Client: A methionine juts from a short helix beside an exposed strand on my target, a DUF7253 domain-containing protein from unclassified Caudoviricetes. How does my minibinder meet that site?

Target: MSKFSGKLGFVTTVESEEGVYLEERKEVPAKGFLRRISNRYKNSDSVNTNLRLSNEVSVIATPWMNNHLMDLRYVVWKGSKWEVQSVSIDPPRVTINLGGLYAHV

Starting minibinder: DEIEELLAELRALRPEFSDPYIQQFIERMIDYIKSKRKGKKPKLTIKFGEDNKIIRELYKIFIKILDAIEKEKQ

This is the structural model for those sequences.
Amino acid sequence: MSKFSGKLGFVTTVESEEGVYLEERKEVPAKGFLRRISNRYKNSDSVNTNLRLSNEVSVIATPWMNNHLMDLRYVVWKGSKWEVQSVSIDPPRVTINLGGLYAHV
Amino acid sequence: DEIEELLAELRALRPEFSDPYIQQFIERMIDYIKSKRKGKKPKLTIKFGEDNKIIRELYKIFIKILDAIEKEKQ
């Protein structure tokens, strides 16, 4: 487990014109801890390609974060945006499971 | 009291949905709240997939209940 310092990316969709939707993004600084979680897949034909690593970030949740948690989409870490796959509500913390790179444009 | 009224709202909402995932999510929220009120440390995991407007509205109710529980402890 190592220290984490990065940003949480919250994305909402707003209608700018009839039938036209835009994304609004808000990035909030966050500190906490990060750990790597190794995942192993049973049905793979290759041992080396079966080992997957994912990262888990645990941060202290503010009231604002709790209210907007359903808008959390990515975490900015090491210069890249990482997709949020799930969150766990564990007061006073929120645990965020990261997947691959966030690719929404 | 406020918490029991909100829990009754959640319980009443569960049969209004035919989607088993939504019903299960409501049940997990109720179980989390009951466990939290008993002084336990429950954990609720929310998987992110396609946006679901119903899940977002249910989450708002859930947060209101959690805030009310915190006010009880003060």

Consultant: Every structure and binding change here is a computational prediction, not an observation. Binder L44, I46 and F48 form backbone hydrogen bonds with target I89, V87 and Q85, pairing strand with strand. Binder I46 and F48, together with helical R56 and Y59, surround that methionine, target M70.

Client: What does the mutant K47R/R56M do?

Consultant: It is predicted to be deleterious. Binder R47 rests against target S86, and binder I55 joins M56 against target M70. But position 56 loses its salt bridge to target D71 and its hydrogen bond to the M70 backbone, which the added packing may not repay.

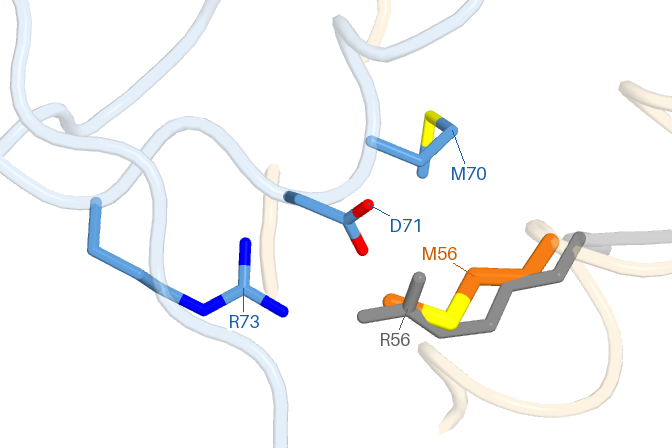
R56M beside target M70, D71 and R73, with the old side chain gray, the new one orange and target residues blue. Here and below, any dashes link polar atoms that lie close in one sampled model; the text counts only contacts that most of the models share.

Client: And F48H/R56Y?

Consultant: This is expected to be a weaker binder than the start. In the binder's loop, H48 hydrogen-bonds to the backbones of target L69 and L72 but leaves M70, while binder Y56 lacks the salt bridge to target D71. Burying polar histidine may cost more than its new bonds return.

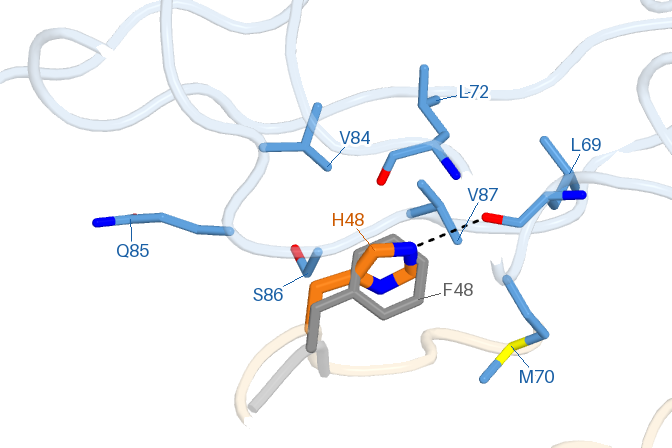
F48H among target L69, M70, L72 and V87.

Client: What about F48Q/D51E/F62D?

Consultant: It is computed to be highly unfavorable, with no reliable bound arrangement. Binder F48 covers target M70, V84 and V87, and F62 covers target I89, whereas binder D51 has no consistent partner. Making both aromatic positions polar probably removes important hydrophobic contact.

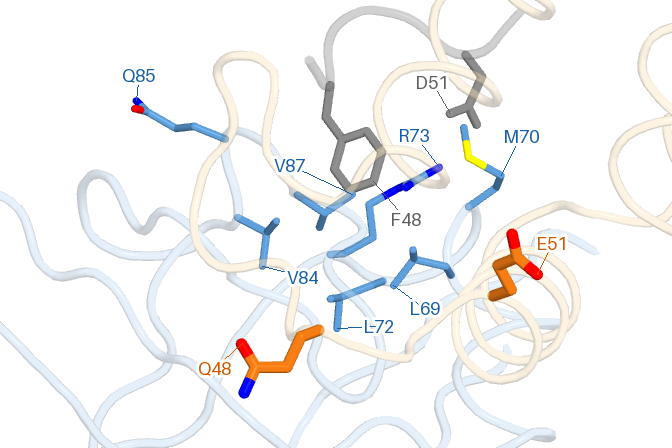
F48Q/D51E overlaid on the earlier pose, near target M70, R73 and V87.

Client: How does F48L/R56K fare?

Consultant: It is predicted to be beneficial and becomes the incumbent, the design that later mutants build on. Binder L48 keeps target M70 and V87 and exchanges V84 for L72. Binder K56 retains the salt bridge to target D71 and, though losing the backbone hydrogen bond, avoids positive target R73. Binder L44 also settles against target I89. Better fit or less repulsion could be responsible.

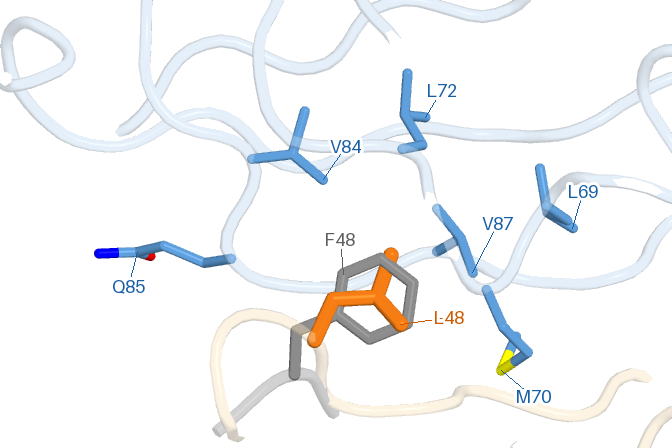
F48L among target M70, L72, V84 and V87.

Client: What happens with I46L/L48F?

Consultant: A much weaker binder is expected. On the binder's strand, L46 shifts its packing from target I89 to V87, and the restored F48 gives up target L72. Binder L44 and Y59 lose packing on target I89 and N66, respectively. Despite a new salt bridge from binder D51 to target R73, the altered shapes seem to unsettle the hydrophobic cluster.

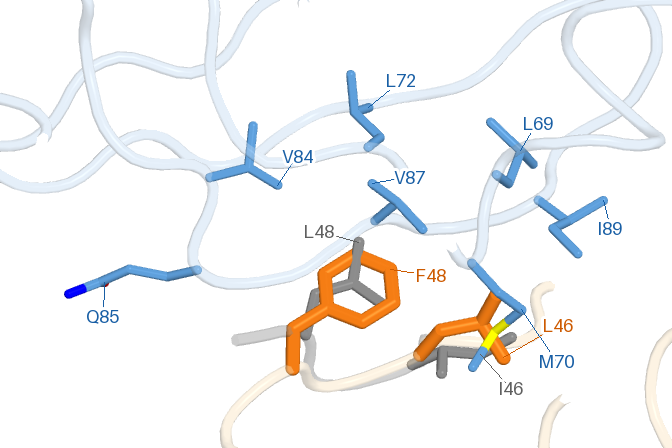
I46L/L48F beside target M70, L72, V87 and I89.

Client: And K47G/L48I/Y59S?

Consultant: That is predicted to be strongly deleterious, and its placement is uncertain. Serine is too small to reproduce binder Y59's coverage of target N66, L69 and M70. Glycine may also loosen the binder's strand, and isoleucine branches differently from leucine, so the blame cannot be assigned.

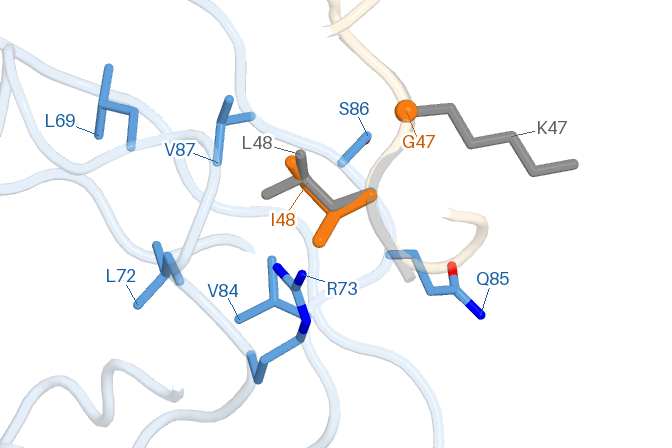
K47G/L48I near target L72, Q85, S86 and V87.

Client: What of I46T/Y59F?

Consultant: It is computed to be very unfavorable. Binder T46 keeps its backbone bond to target V87 but no longer lies against M70 or I89. Binder F59 packs against target L69, M70 and I89, but without a hydroxyl it loses the hydrogen bond to the N66 backbone. Either loss could matter.

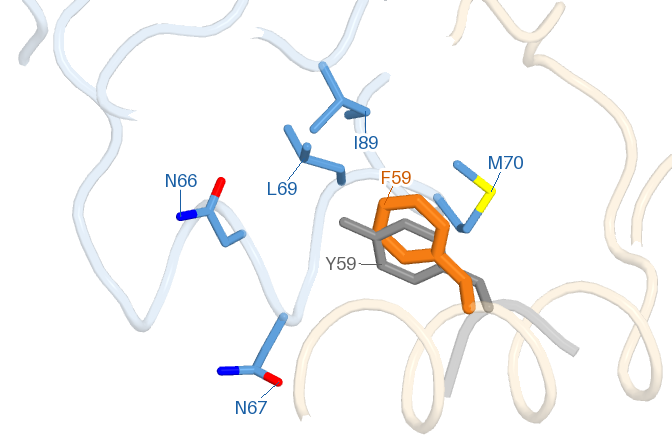
Y59F beside target N66, L69, M70 and I89.

Client: How about L44K/L48M?

Consultant: This mutant is expected to be a far weaker binder, with no dependable pose. In the incumbent, these leucines cover target I89, M70, L72 and V87. A charge beside I89 is a plausible problem, though this pair alone cannot clear the methionine.

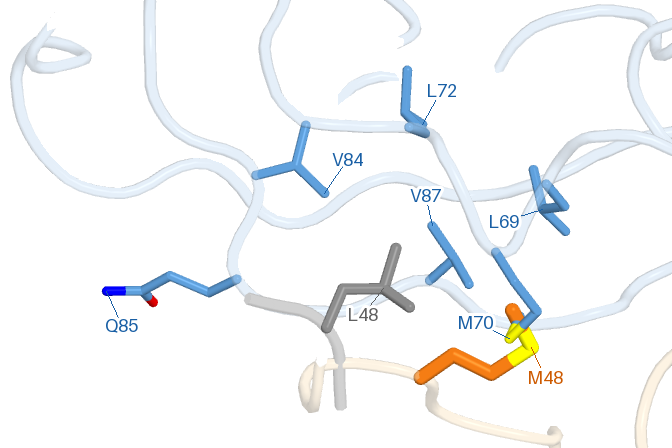
L48M overlaid on the earlier pose, near target M70, L72 and V87.

Client: And L44R/D67V?

Consultant: The pair is predicted to be severely deleterious, leaving the complex ill-defined. Binder D67, on a helix, has no regular contact with the target, so suspicion falls on the charge replacing binder L44 beside hydrophobic target I89.

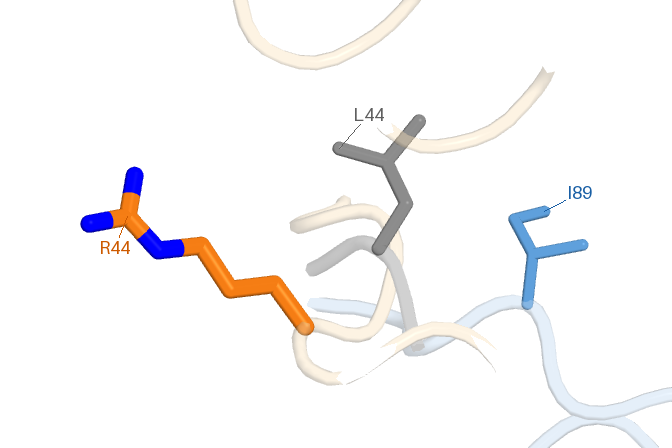
L44R overlaid on the earlier pose, beside target I89.

Client: What does L48M/K56R/I63L give?

Consultant: It is predicted to be neutral, so the incumbent stays. Binder M48 leaves target L72 but keeps M70 and lies along V84 through V87. Binder R56 regains its backbone hydrogen bond along with its closeness to target R73, and binder L63 eases away from target N66. Methionine seems tolerable at 48, which points to L44K in the earlier pair.

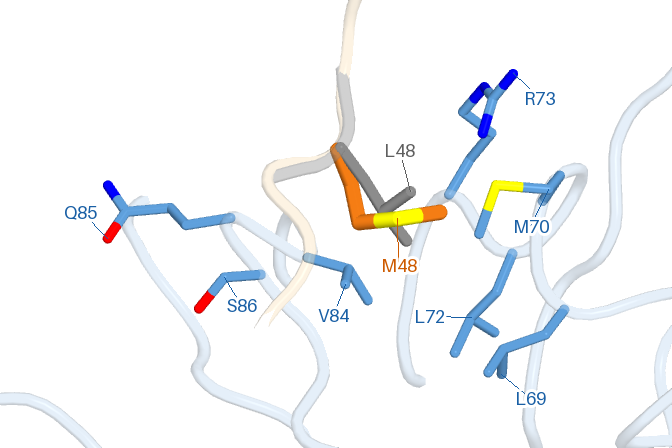
L48M among target M70, L72, V84 and S86.

Client: What about L44A/I63V?

Consultant: It is computed to be unfavorable. Binder A44 keeps the backbone bond to target I89 without the side-chain packing, and binder V63 only grazes target N66, where isoleucine rests against it. Both replacements shorten a side chain, probably leaving the interface less well filled.

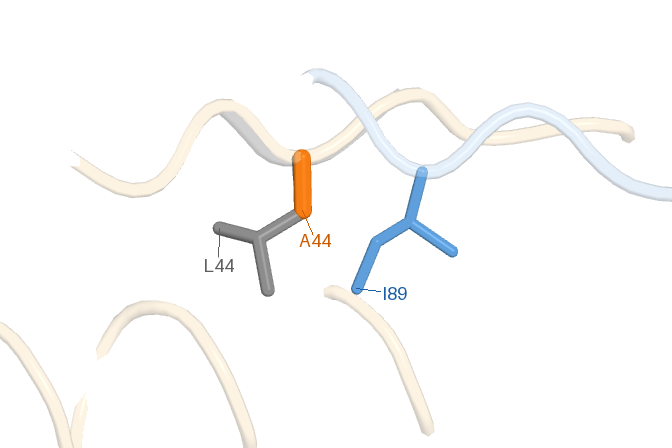
L44A beside target I89.

Client: And Y32F/K56E?

Consultant: Binding is expected to be about unchanged. On the binder's second helix, F32 packs against target P91, which tyrosine only brushes. Binder E56 still touches target M70, but faces D71 with a like charge instead of a salt bridge. A gain and a loss may cancel, or that bridge may matter little.

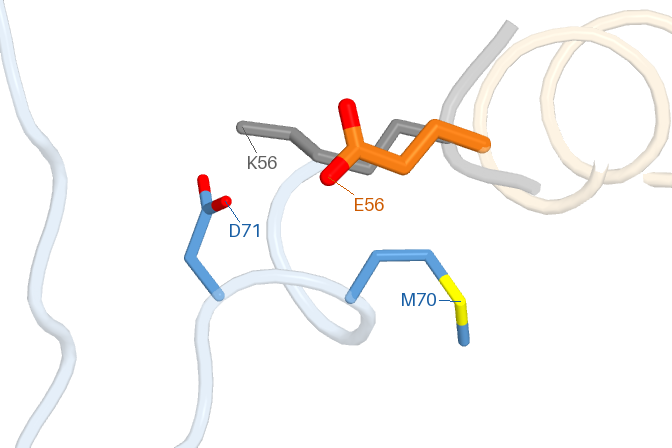
K56E beside target M70 and D71.

Client: How does L48N/Y59V do?

Consultant: It is computed to be strongly unfavorable, and no trustworthy pose emerges. Binder L48 and Y59 both flank target M70. Polar asparagine and short valine would presumably uncover that patch, and valine cannot supply tyrosine's hydrogen bond to target N66.

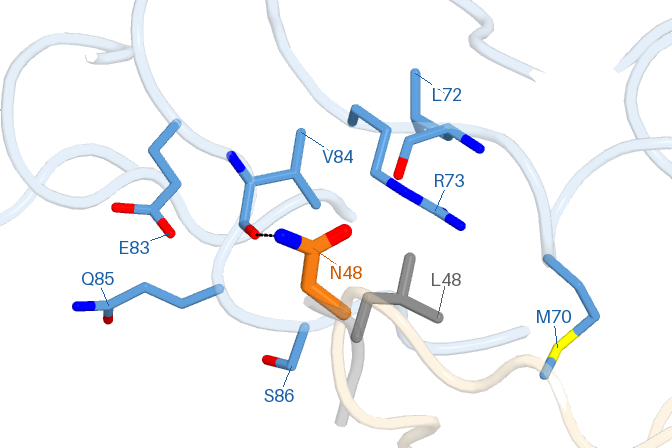
L48N near target M70, L72 and V84.

Client: What happens with P15R/Y32F?

Consultant: This is expected to be a stronger binder, and both replacements enter the incumbent. Binder F32 again meets target P91, although binder L44 loses its packing on target I89. Binder position 15 has no steady target contact before or after. Removing proline might help its helix, but neither replacement is tested alone.

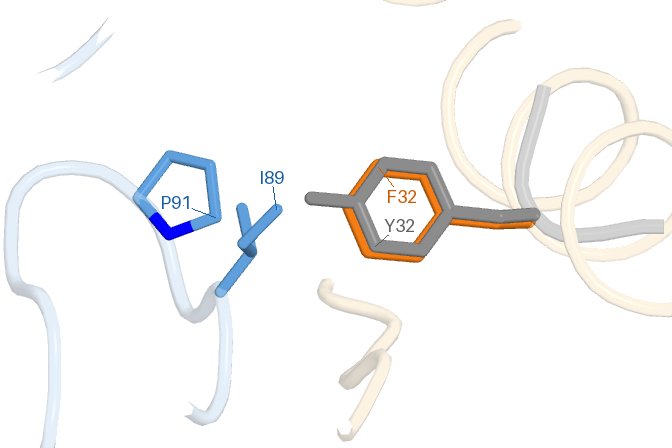
Y32F beside target I89 and P91.

Client: And K47D/N52R?

Consultant: The mutant is predicted to be neutral and is not kept. Binder position 47 only skims target Q85 and S86 with either charge, and loop position 52 finds no lasting partner. Both appear peripheral.

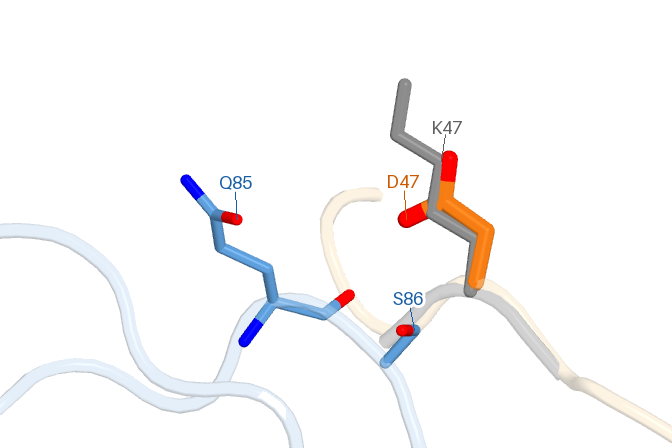
K47D beside target Q85 and S86.

Client: What about K36Y/L44D?

Consultant: A much weaker binder is expected, without a credible pose. Binder K36 is only in glancing contact with target P91, while L44 pairs with the backbone of target I89. Aspartate is charged and a poor strand former, so it may disrupt that pairing, though tyrosine could contribute.

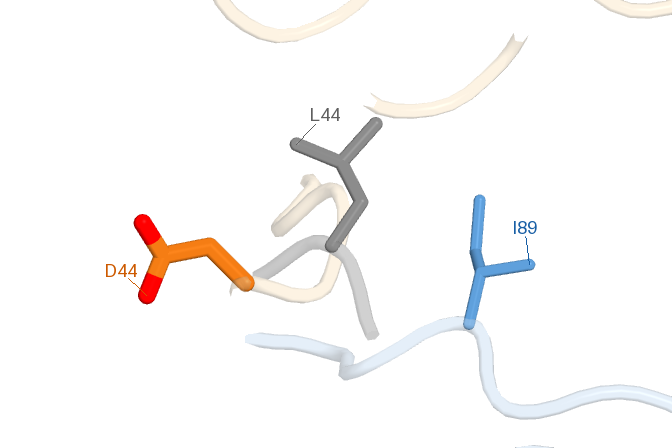
L44D overlaid on the earlier pose, beside target I89.

Client: How about G49N/N52R?

Consultant: It is computed to be neutral, leaving the incumbent in place. Binder G49 lies just within reach of target R73, whereas N49 packs against target Q85 and adds a backbone hydrogen bond to it. Binder R52 stays unengaged. The contacts do not explain why this brings no gain.

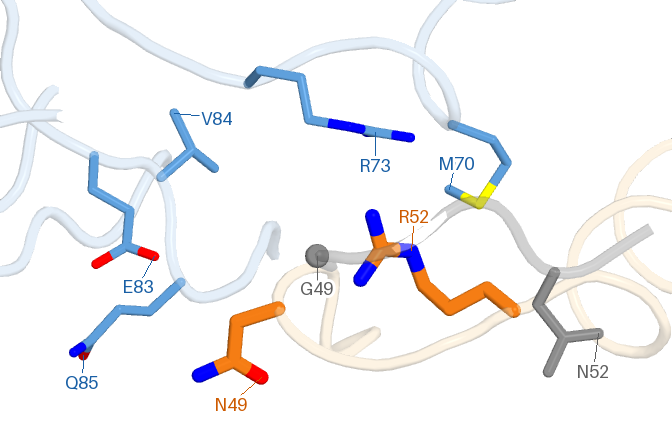
G49N/N52R near target R73, E83 and Q85.

Client: And K43R/K47D/I65A?

Consultant: This is computed to be favorable, and all three carry forward. Just before the binder's strand, R43 keeps lysine's contact with target S88 and adds a salt bridge to D90. Binder D47 remains marginal, and position 65 has no steady target contact. Binder F32 and I63 gain packing on target I89 and N66, although binder K56 nears target R73. The new bridge is a plausible cause, but is not isolated.

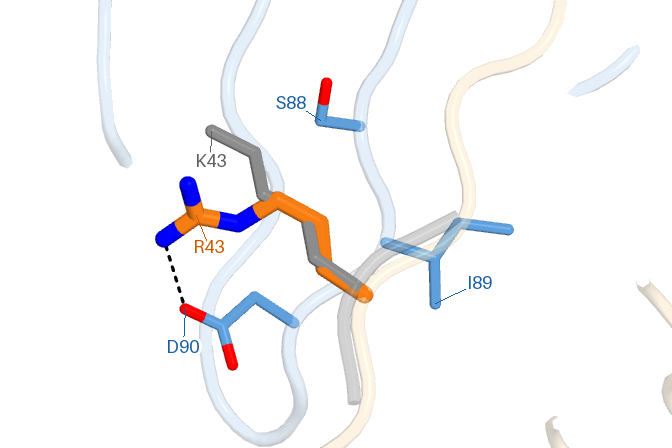
K43R beside target S88, I89 and D90.

Client: What does L44T/L48I do?

Consultant: It is predicted to be highly deleterious, with no convincing bound structure. These binder leucines hold the ends of the strand pairing, at target I89 and Q85. Both replacements branch next to the backbone and may fit poorly, and threonine also adds polarity.

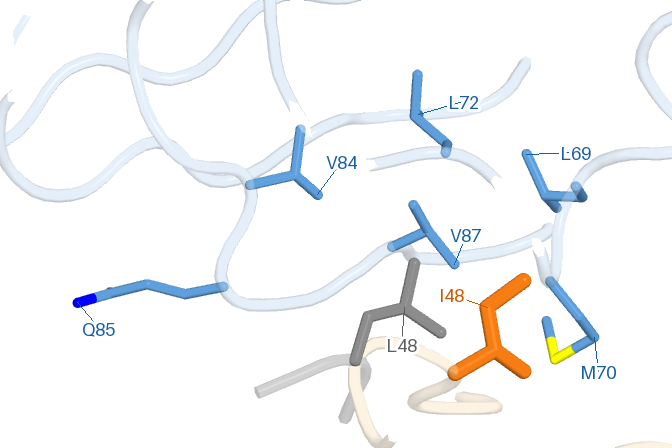
L48I overlaid on the earlier pose, near target M70, Q85 and V87.

Client: Which design comes out best overall?

Consultant: The one carrying P15R/Y32F/K43R/K47D/F48L/R56K/I65A. It is expected to be a far stronger binder than the start, and its interface is modelled with confidence.

Its sequence is: DEIEELLAELRALRREFSDPYIQQFIERMIDFIKSKRKGKKPRLTIDLGEDNKIIKELYKIFIKALDAIEKEKQ

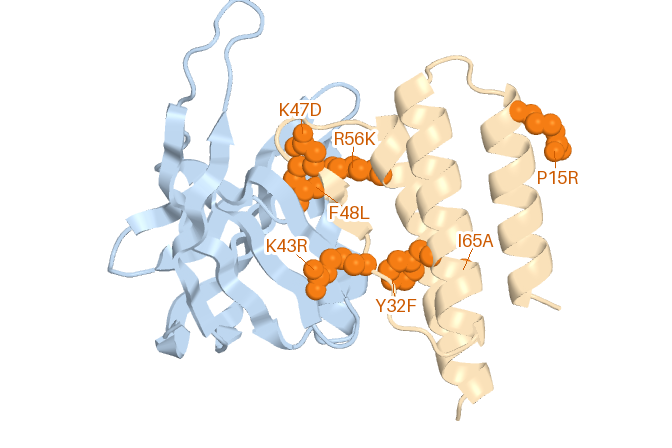
The whole final complex, with the target pale blue, the binder pale orange and side chains that differ from the start as orange spheres.

Client: So what does this target want from a binder?

Consultant: The predictions favor a strand whose backbone pairs with target Q85, V87 and I89, with binder T45 hydrogen-bonding to target S88. Along it they favor hydrophobic side chains of particular shapes: leucine at binder 44, isoleucine at 46, and leucine, or perhaps methionine, at 48. Binder Y59 completes the enclosure of target M70 and bonds to the backbone of N66, against which binder I63 also rests.

Around that core, the favored design sets binder F32 against target I89 and P91, and forms salt bridges from binder R43, D51 and K56 to target D90, R73 and D71, respectively. The charge at binder 56 looks negotiable, and 47 and 52 appear tolerant.

The predictions argue against charged or smaller residues at binder 44, polar ones at 46, 48 or 62, and shrinking 59 or 63. Even swapping leucine and isoleucine on the paired segment deserves caution. Because the replacements come in groups, each of these preferences remains an inference.